A nanobody against a Marchantia SKP1 component protein

A tyrosine sits beside a proline in a loop of the target, the SKP1 component POZ domain-containing protein from Marchantia polymorpha, offering a flat ring to pack against and a hydroxyl for hydrogen bonding. This loop and several helical stretches form the site for a 115-residue nanobody (VHH). All structures and binding outcomes here are computed rather than measured.

Target sequence: MDRKAADNNKTMDAEMKVNMVRLMSSDGEIFELEEEAASQSQAIKSLIETLGTDEPIQLPYVSRKILATMVRICKSKLESQNLLKRSNQKS

Starting nanobody: QVQLQESGGGLVQPGGSLRLSCAASGSIAGVIAFGWYRQPPGKQREWVATISDGGKPFYADSVKGRFAISRDNAKNTVYLQMNDLKPEDTAVYYCNAFELWKMSWGQGTQVTVSS

Computed backbone of the complex, before any changes:
Amino acid sequence: MDRKAADNNKTMDAEMKVNMVRLMSSDGEIFELEEEAASQSQAIKSLIETLGTDEPIQLPYVSRKILATMVRICKSKLESQNLLKRSNQKS
Amino acid sequence: QVQLQESGGGLVQPGGSLRLSCAASGSIAGVIAFGWYRQPPGKQREWVATISDGGKPFYADSVKGRFAISRDNAKNTVYLQMNDLKPEDTAVYYCNAFELWKMSWGQGTQVTVSS
Repeated sequence: MDRKAADNNKTMDAEMKVNMVRLMSSDGEIFELEEEAASQSQAIKSLIETLGTDEPIQLPYVSRKILATMVRICKSKLESQNLLKRSNQKS
Repeated sequence: QVQLQESGGGLVQPGGSLRLSCAASGSIAGVIAFGWYRQPPGKQREWVATISDGGKPFYADSVKGRFAISRDNAKNTVYLQMNDLKPEDTAVYYCNAFELWKMSWGQGTQVTVSS
């Protein structure tokens, strides 16, 4: 029942949203980020391609602190990539 | 580059046991965890077990208590002891090596649990 209403909103939201990935650390903490950002790590990209994104991708060998750092670096890599694209287009 | 070679798959009856091996070679100093994944027929690959470089094991709920992952550092080999096997354990089993920023996979070994 609730999913039917959410599905209607999902149709409208799909035009405005990016795909999100959930990663779970050894401590059980979940980090959510854009699939494009997560894919800056080839290891995570391989897991996304292998496991899909419907459930949190479990990384029980990665602590909360290490995973937070990975997520931060992934977002930074994506931002740098996007800045480089804008710079090349201006040139 | 890390190279991984699985072996030990085969046909086994329900309730039986099988031990998989994964020989690792190449530049393995950066590996922080080795793991086993499996791909049942017509399904996505799923996580089974992982062993960290410190030897700590982790298991999916579906195999906990039946499977045991271990490592022989002298041989650079990771094992998966599979006990009380069930038809739903039928899959291609893949070894992997996780280095945080990259992941290496073996070619897989078939495990079939059937009468």

Numbering is sequential along each chain, not by an antibody scheme. In the starting model, the binder's A33 (CDR1), T50 and F58 (CDR2) and F98 (CDR3) gather around target Y61. The binder's L100, W101 and M103, all in CDR3, meet the helices, as do framework residues Y37, R45 and W105. Each variant makes substitutions in the best nanobody so far, the incumbent, and is judged against it.

What W101I does is reduce predicted binding. The CDR3 tryptophan lies against target S41, M70, I73 and C74, and its backbone hydrogen bonds to that of target Q42. The variant cannot be placed reliably on the target, but isoleucine is probably too small to span the surface that the indole covers.

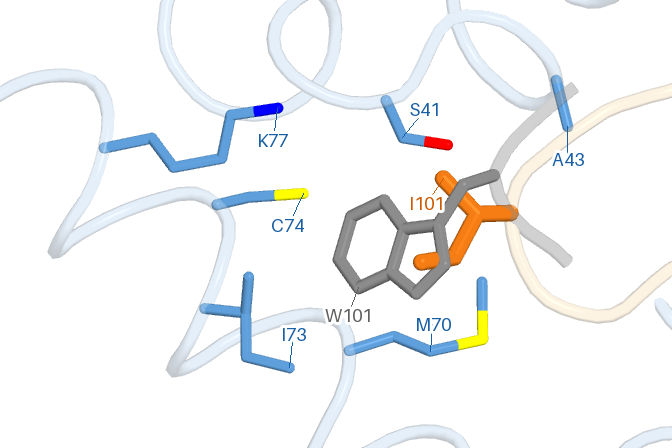
W101I near target S41, M70, I73 and C74, with the old side chain in gray, the new one in orange and target residues in blue. Each close-up shows one of several predicted models, with close polar atoms joined by dashes; the text counts only contacts that most of the models share.

The effect of F98R on predicted binding, judged against the incumbent, is a reduction. The phenylalanine touches target A43, Y61 and V62, whereas arginine leaves the modelled complex uncertain. A long, charged side chain may be hard to accommodate among these largely nonpolar neighbours. The starting design stays.

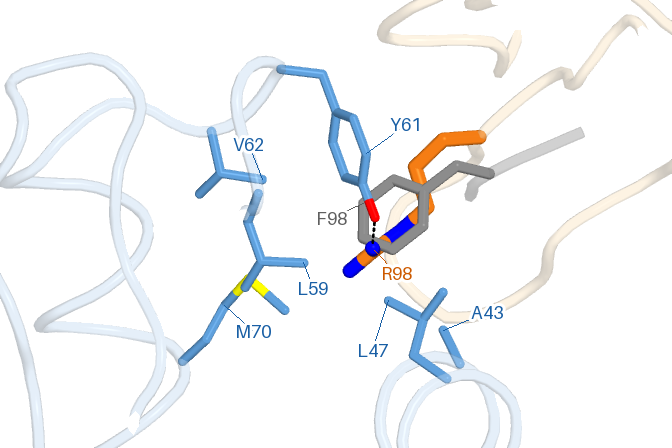
F98R with target residues including A43, Y61 and V62.

F58W+F98N: predicted binding improves over the incumbent. In CDR2, tryptophan keeps the phenylalanine's contacts with target P60 and Y61. In CDR3, asparagine gives up target A43 and V62 but stays against Y61 and hydrogen bonds to it. Elsewhere, binder I32, T50 and W105 gain contacts with target Y61, P60 and T50 respectively, while binder L100 loses a backbone hydrogen bond to target S41. Either the broader ring or the compact polar partner for the tyrosine could be responsible, and both are carried forward.

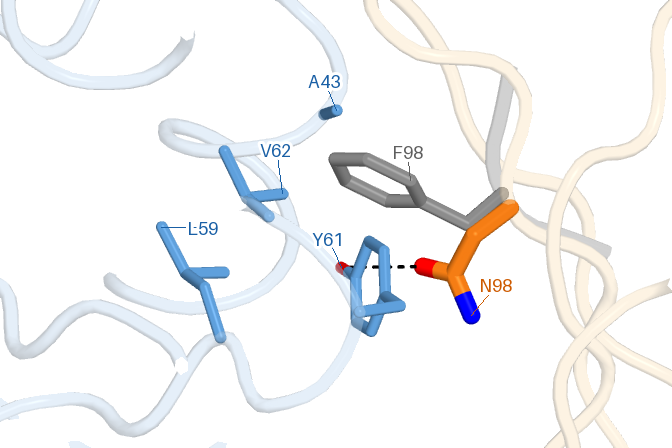
F98N with target A43, L59, Y61 and V62.

The A33S change badly hurts predicted binding. The alanine's methyl group in CDR1 rests on target Y61, and with serine no dependable arrangement emerges. The added hydroxyl may crowd a snug spot, or be shielded from water without finding a hydrogen bond in return.

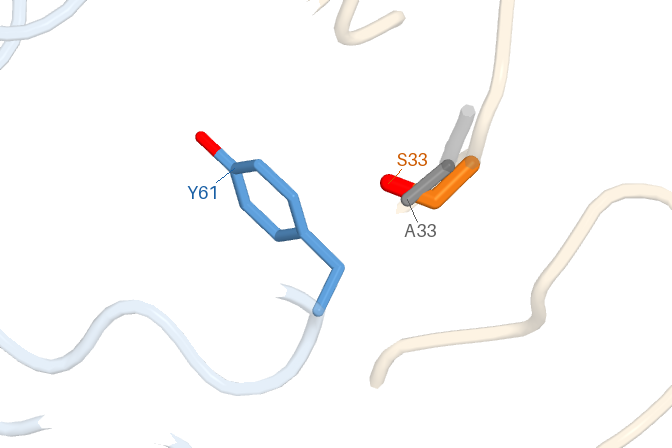
A33S beside target Y61.

The N98Q+L100I variant's predicted affinity falls sharply. In the incumbent's CDR3, N98 hydrogen bonds to target Y61 and L100 nestles against target I66 and M70. The variant's contacts are too uncertain to read. Glutamine pushes the amide one carbon farther out, and isoleucine moves the branch next to the backbone, so either could spoil a close fit despite the similar chemistry.

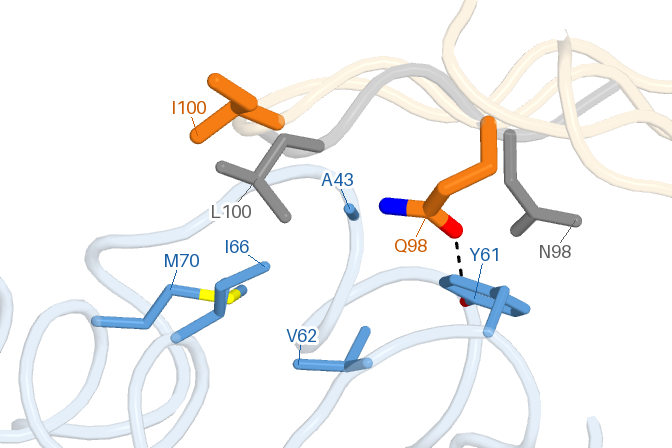
N98Q+L100I with target A43, Y61, V62, I66 and M70.

What I28T+K102D does is boost predicted binding. Position 28 in CDR1 has no consistent contact with the target before or after, and position 102 in CDR3 only grazes target Q42 and A43 as either lysine or aspartate. The contacts do not explain the gain, although the charge reversal or a change in loop shape might. Both substitutions join the incumbent.

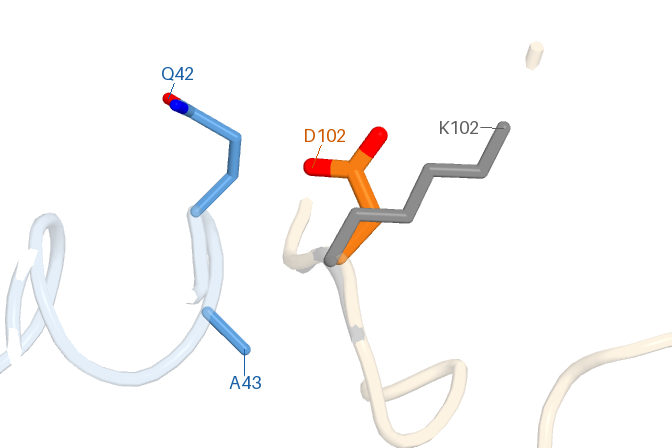
K102D beside target Q42 and A43.

The effect of M103I on modelled binding is an improvement. The CDR3 methionine touches target A43, S46 and L47, and isoleucine keeps A43 and L47 while letting go of S46. Fewer contacts need not mean a poorer fit: a stiffer hydrophobic side chain may settle on this helix with less loss of freedom. The incumbent takes on I103.

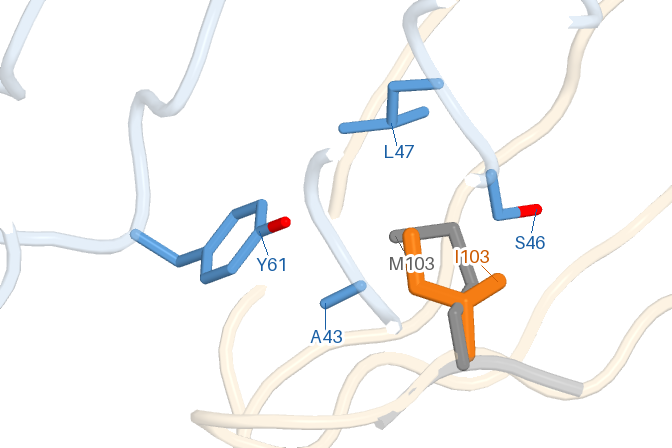
M103I with target A43, S46, L47 and Y61.

T50W+I51W: predicted binding improves over the incumbent. In CDR2, T50 touches only target P60, whereas W50 spreads across target Q58, P60 and Y61. Binder position 51 goes from no regular contact to brushing target Y61. Around them, binder A33 gains target P60, binder S52 gains target Y61, and binder K56 forms a backbone hydrogen bond to that tyrosine. In exchange, binder I32, Y37 and W47 lose target Y61, L47 and Q58 respectively. Broader coverage of the target loop is a plausible cause, though this variant cannot divide the credit. Both tryptophans are kept.

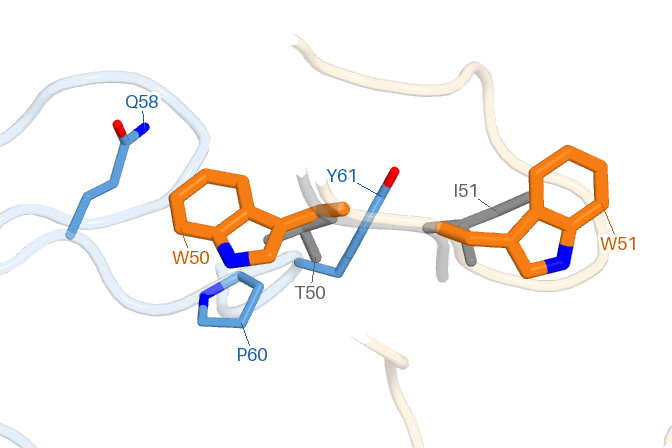
T50W+I51W with target Q58, P60 and Y61.

The G30N change is about neutral for predicted binding. Neither glycine nor asparagine at this CDR1 position makes lasting contact with the target, which may be why the swap is tolerated. Binder W101 picks up target C74 without evident benefit, and the incumbent keeps G30.

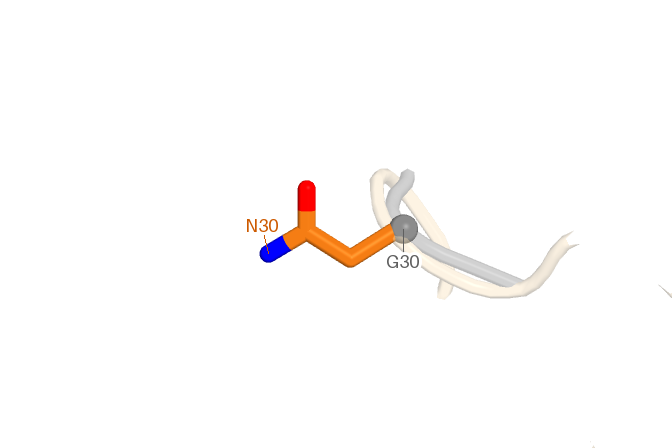
G30N, with no target residue close enough to be drawn.

The S52D variant's predicted affinity decreases. Aspartate still lies against target Y61, as the CDR2 serine does, but binder K56 loses its backbone hydrogen bond to that tyrosine, and binder Q44 parts from target L51. A carboxylate beside the ring may unsettle the local geometry even though the direct contact survives.

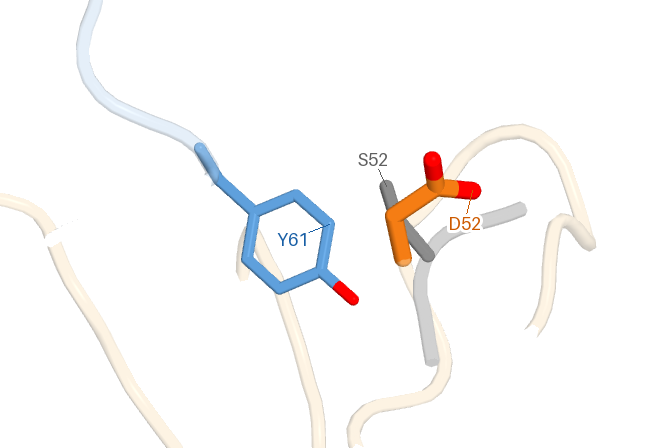
S52D beside target Y61.

What W50T+D102K does is greatly reduce predicted binding. Both substitutions restore starting residues. Threonine touches target P60 and Y61 but misses Q58, and lysine skims only target A43. Binder A33 loses target P60, and binder S52 and K56 lose their links to target Y61. New contacts from binder W47 and W58 to target P60, and a hydrogen bond from binder N98 to target Y61, apparently fail to compensate. The missing indole could explain this rearrangement, but the charge reversal may also contribute.

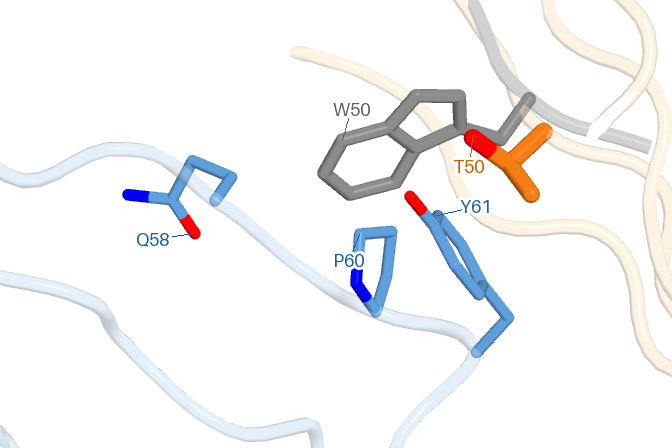
W50T with target Q58, P60 and Y61.

The effect of A33V+L100I on computed binding is a large reduction. In the incumbent, A33 fits against target P60 and Y61, and L100 against target I66 and M70. The variant has no trustworthy placement. Both new side chains branch next to the backbone and may crowd their sites. L100I also appears in the earlier setback with N98Q, which makes it suspect without isolating it.

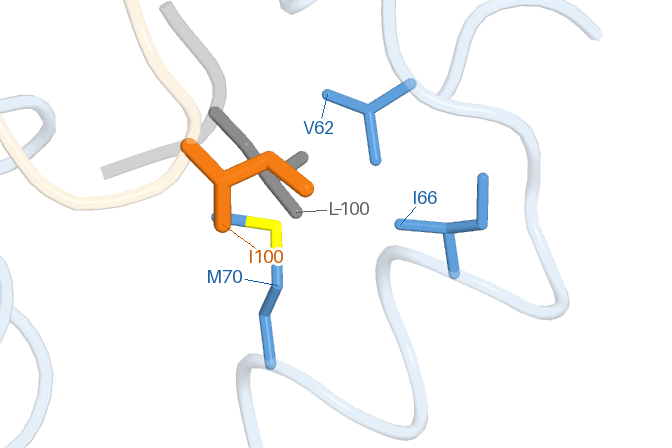
L100I with target V62, I66 and M70.

S52D+W58F: predicted binding deteriorates versus the incumbent. Binder S52 touches target Y61 and binder W58 spans target S26 and Y61, but neither replacement holds a stable contact. Binder K56 again loses its hydrogen bond and binder N98 leaves target P60, while binder I32 and W47 regain target Y61 and Q58 respectively. CDR2 seems to loosen, but since S52D is unfavorable alone, the smaller ring's share is unclear.

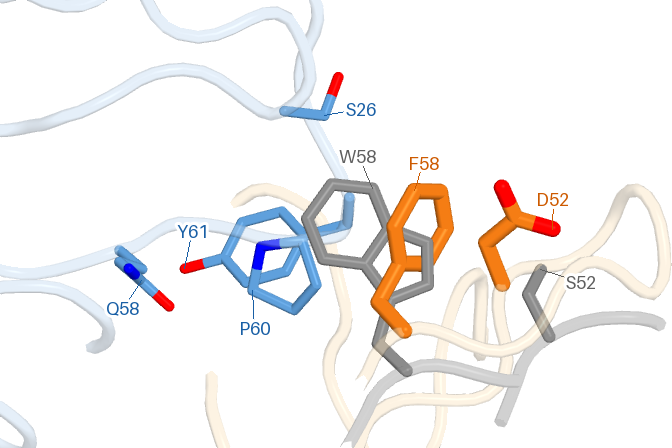
S52D+W58F with target S26, Q58, P60 and Y61.

The S52V+I103L change severely hurts predicted binding. Valine meets target P60 instead of Y61, while leucine keeps the isoleucine's partners, target A43 and L47. Binder K56 and W58 lose their hold on target Y61, and binder A33 leaves target P60. In return, binder I32 and N98 reach the tyrosine, and binder W101 gains a backbone hydrogen bond with target Q42. The losses cluster near the valine, hinting that it disturbs CDR2, though a cost from leucine cannot be excluded.

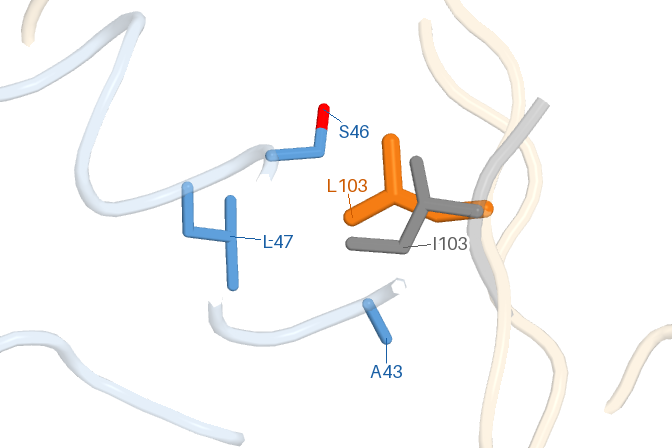
I103L with target A43, S46 and L47.

The W50T+I103M variant's expected affinity drops steeply. It removes the indole covering target Q58, P60 and Y61 and puts flexible methionine back at the position facing target A43 and L47. The resulting complex is too uncertain to interpret. The outcome agrees with the earlier preference for isoleucine, and may reflect weakening at the loop and the helix together.

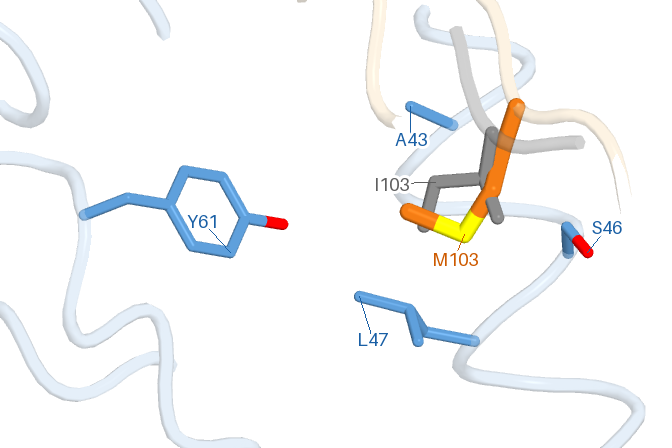
I103M with target A43, S46, L47 and Y61.

What L100G does is sharply reduce predicted binding. Leucine sits firmly on target I66 and M70, whereas glycine makes only glancing contact with target S41, A43 and M70. Binder Q44 and N98 also lose target L51 and P60 respectively. This single substitution shows that position 100 matters in its own right, probably because glycine leaves a hydrophobic patch uncovered and makes CDR3 more flexible.

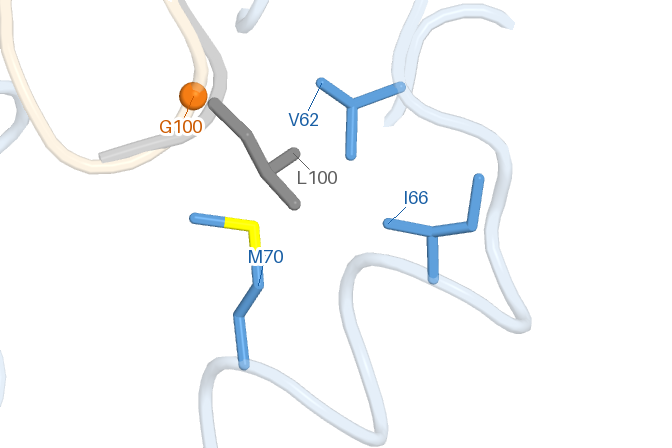
L100G with target V62, I66 and M70.

The effect of W51I+K56R on predicted binding, judged against the incumbent, is a reduction. In CDR2, the light touch of W51 on target Y61 and the backbone hydrogen bond from K56 both disappear. Binder A33 and N98 lose target P60 and binder S52 loses target Y61, although binder I32 and N98 now touch the tyrosine. Arginine keeps lysine's charge and backbone, so one reading is that W51 helps shape CDR2, but the two effects are not separated.

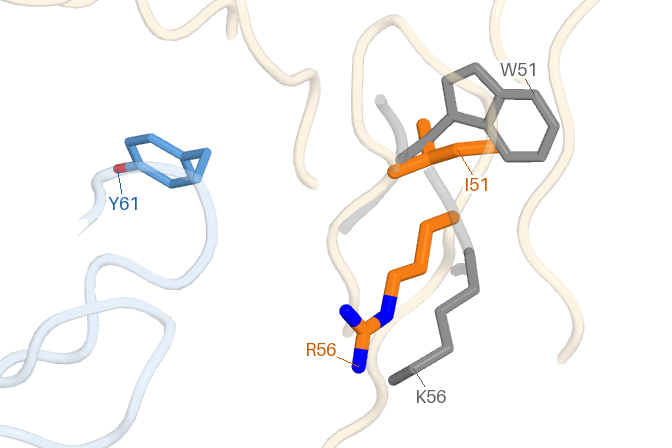
W51I+K56R beside target Y61.

The best design overall is the incumbent established by T50W+I51W. It carries I28T+T50W+I51W+F58W+F98N+K102D+M103I, has a confidently modelled interface, and is predicted to bind far better than the starting nanobody.

Final nanobody: QVQLQESGGGLVQPGGSLRLSCAASGSTAGVIAFGWYRQPPGKQREWVAWWSDGGKPWYADSVKGRFAISRDNAKNTVYLQMNDLKPEDTAVYYCNANELWDISWGQGTQVTVSS

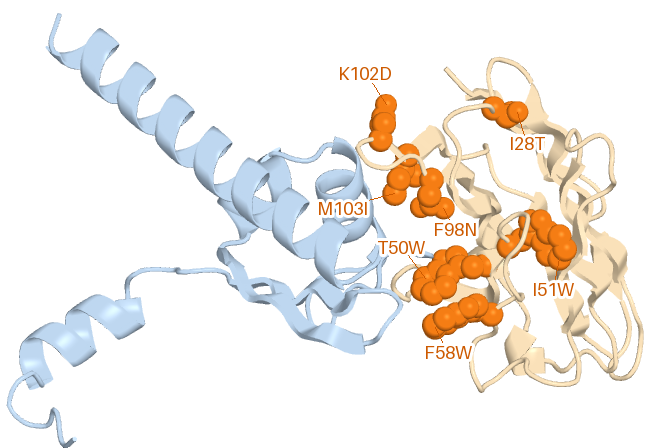
The whole final complex, with the target in pale blue, the binder in pale orange and the side chains that differ from the start as orange spheres.

The predictions favor a binder that encloses the target's P60 and Y61 with a mix of large and small side chains. That means tryptophans at binder positions 50 and 58, alanine at 33, serine at 52, a compact asparagine at 98, and a CDR2 shape that lets K56 make its backbone hydrogen bond to the tyrosine. Binder W51, T28 and D102 belong to favorable pairs but have little or no direct contact, and their individual worth is unresolved.

On the helices, the predictions favor well-fitted hydrophobic side chains from CDR3: leucine at 100 for target I66 and M70, tryptophan at 101 for target M70 and I73, and isoleucine at 103 for target A43 and L47. The binder's framework completes the interface, with Y37, Q44, R45 and W105 engaging target S46, T50 and L51.

The changes to avoid, by the same predictions, are serine at binder position 33, aspartate at 52, arginine at 98, glycine at 100 and isoleucine at 101. Evidence from pairs also counts against threonine at 50, valine at 33 or 52, and isoleucine at 100. At this site, even chemically similar replacements deserve a close look at their size and branching.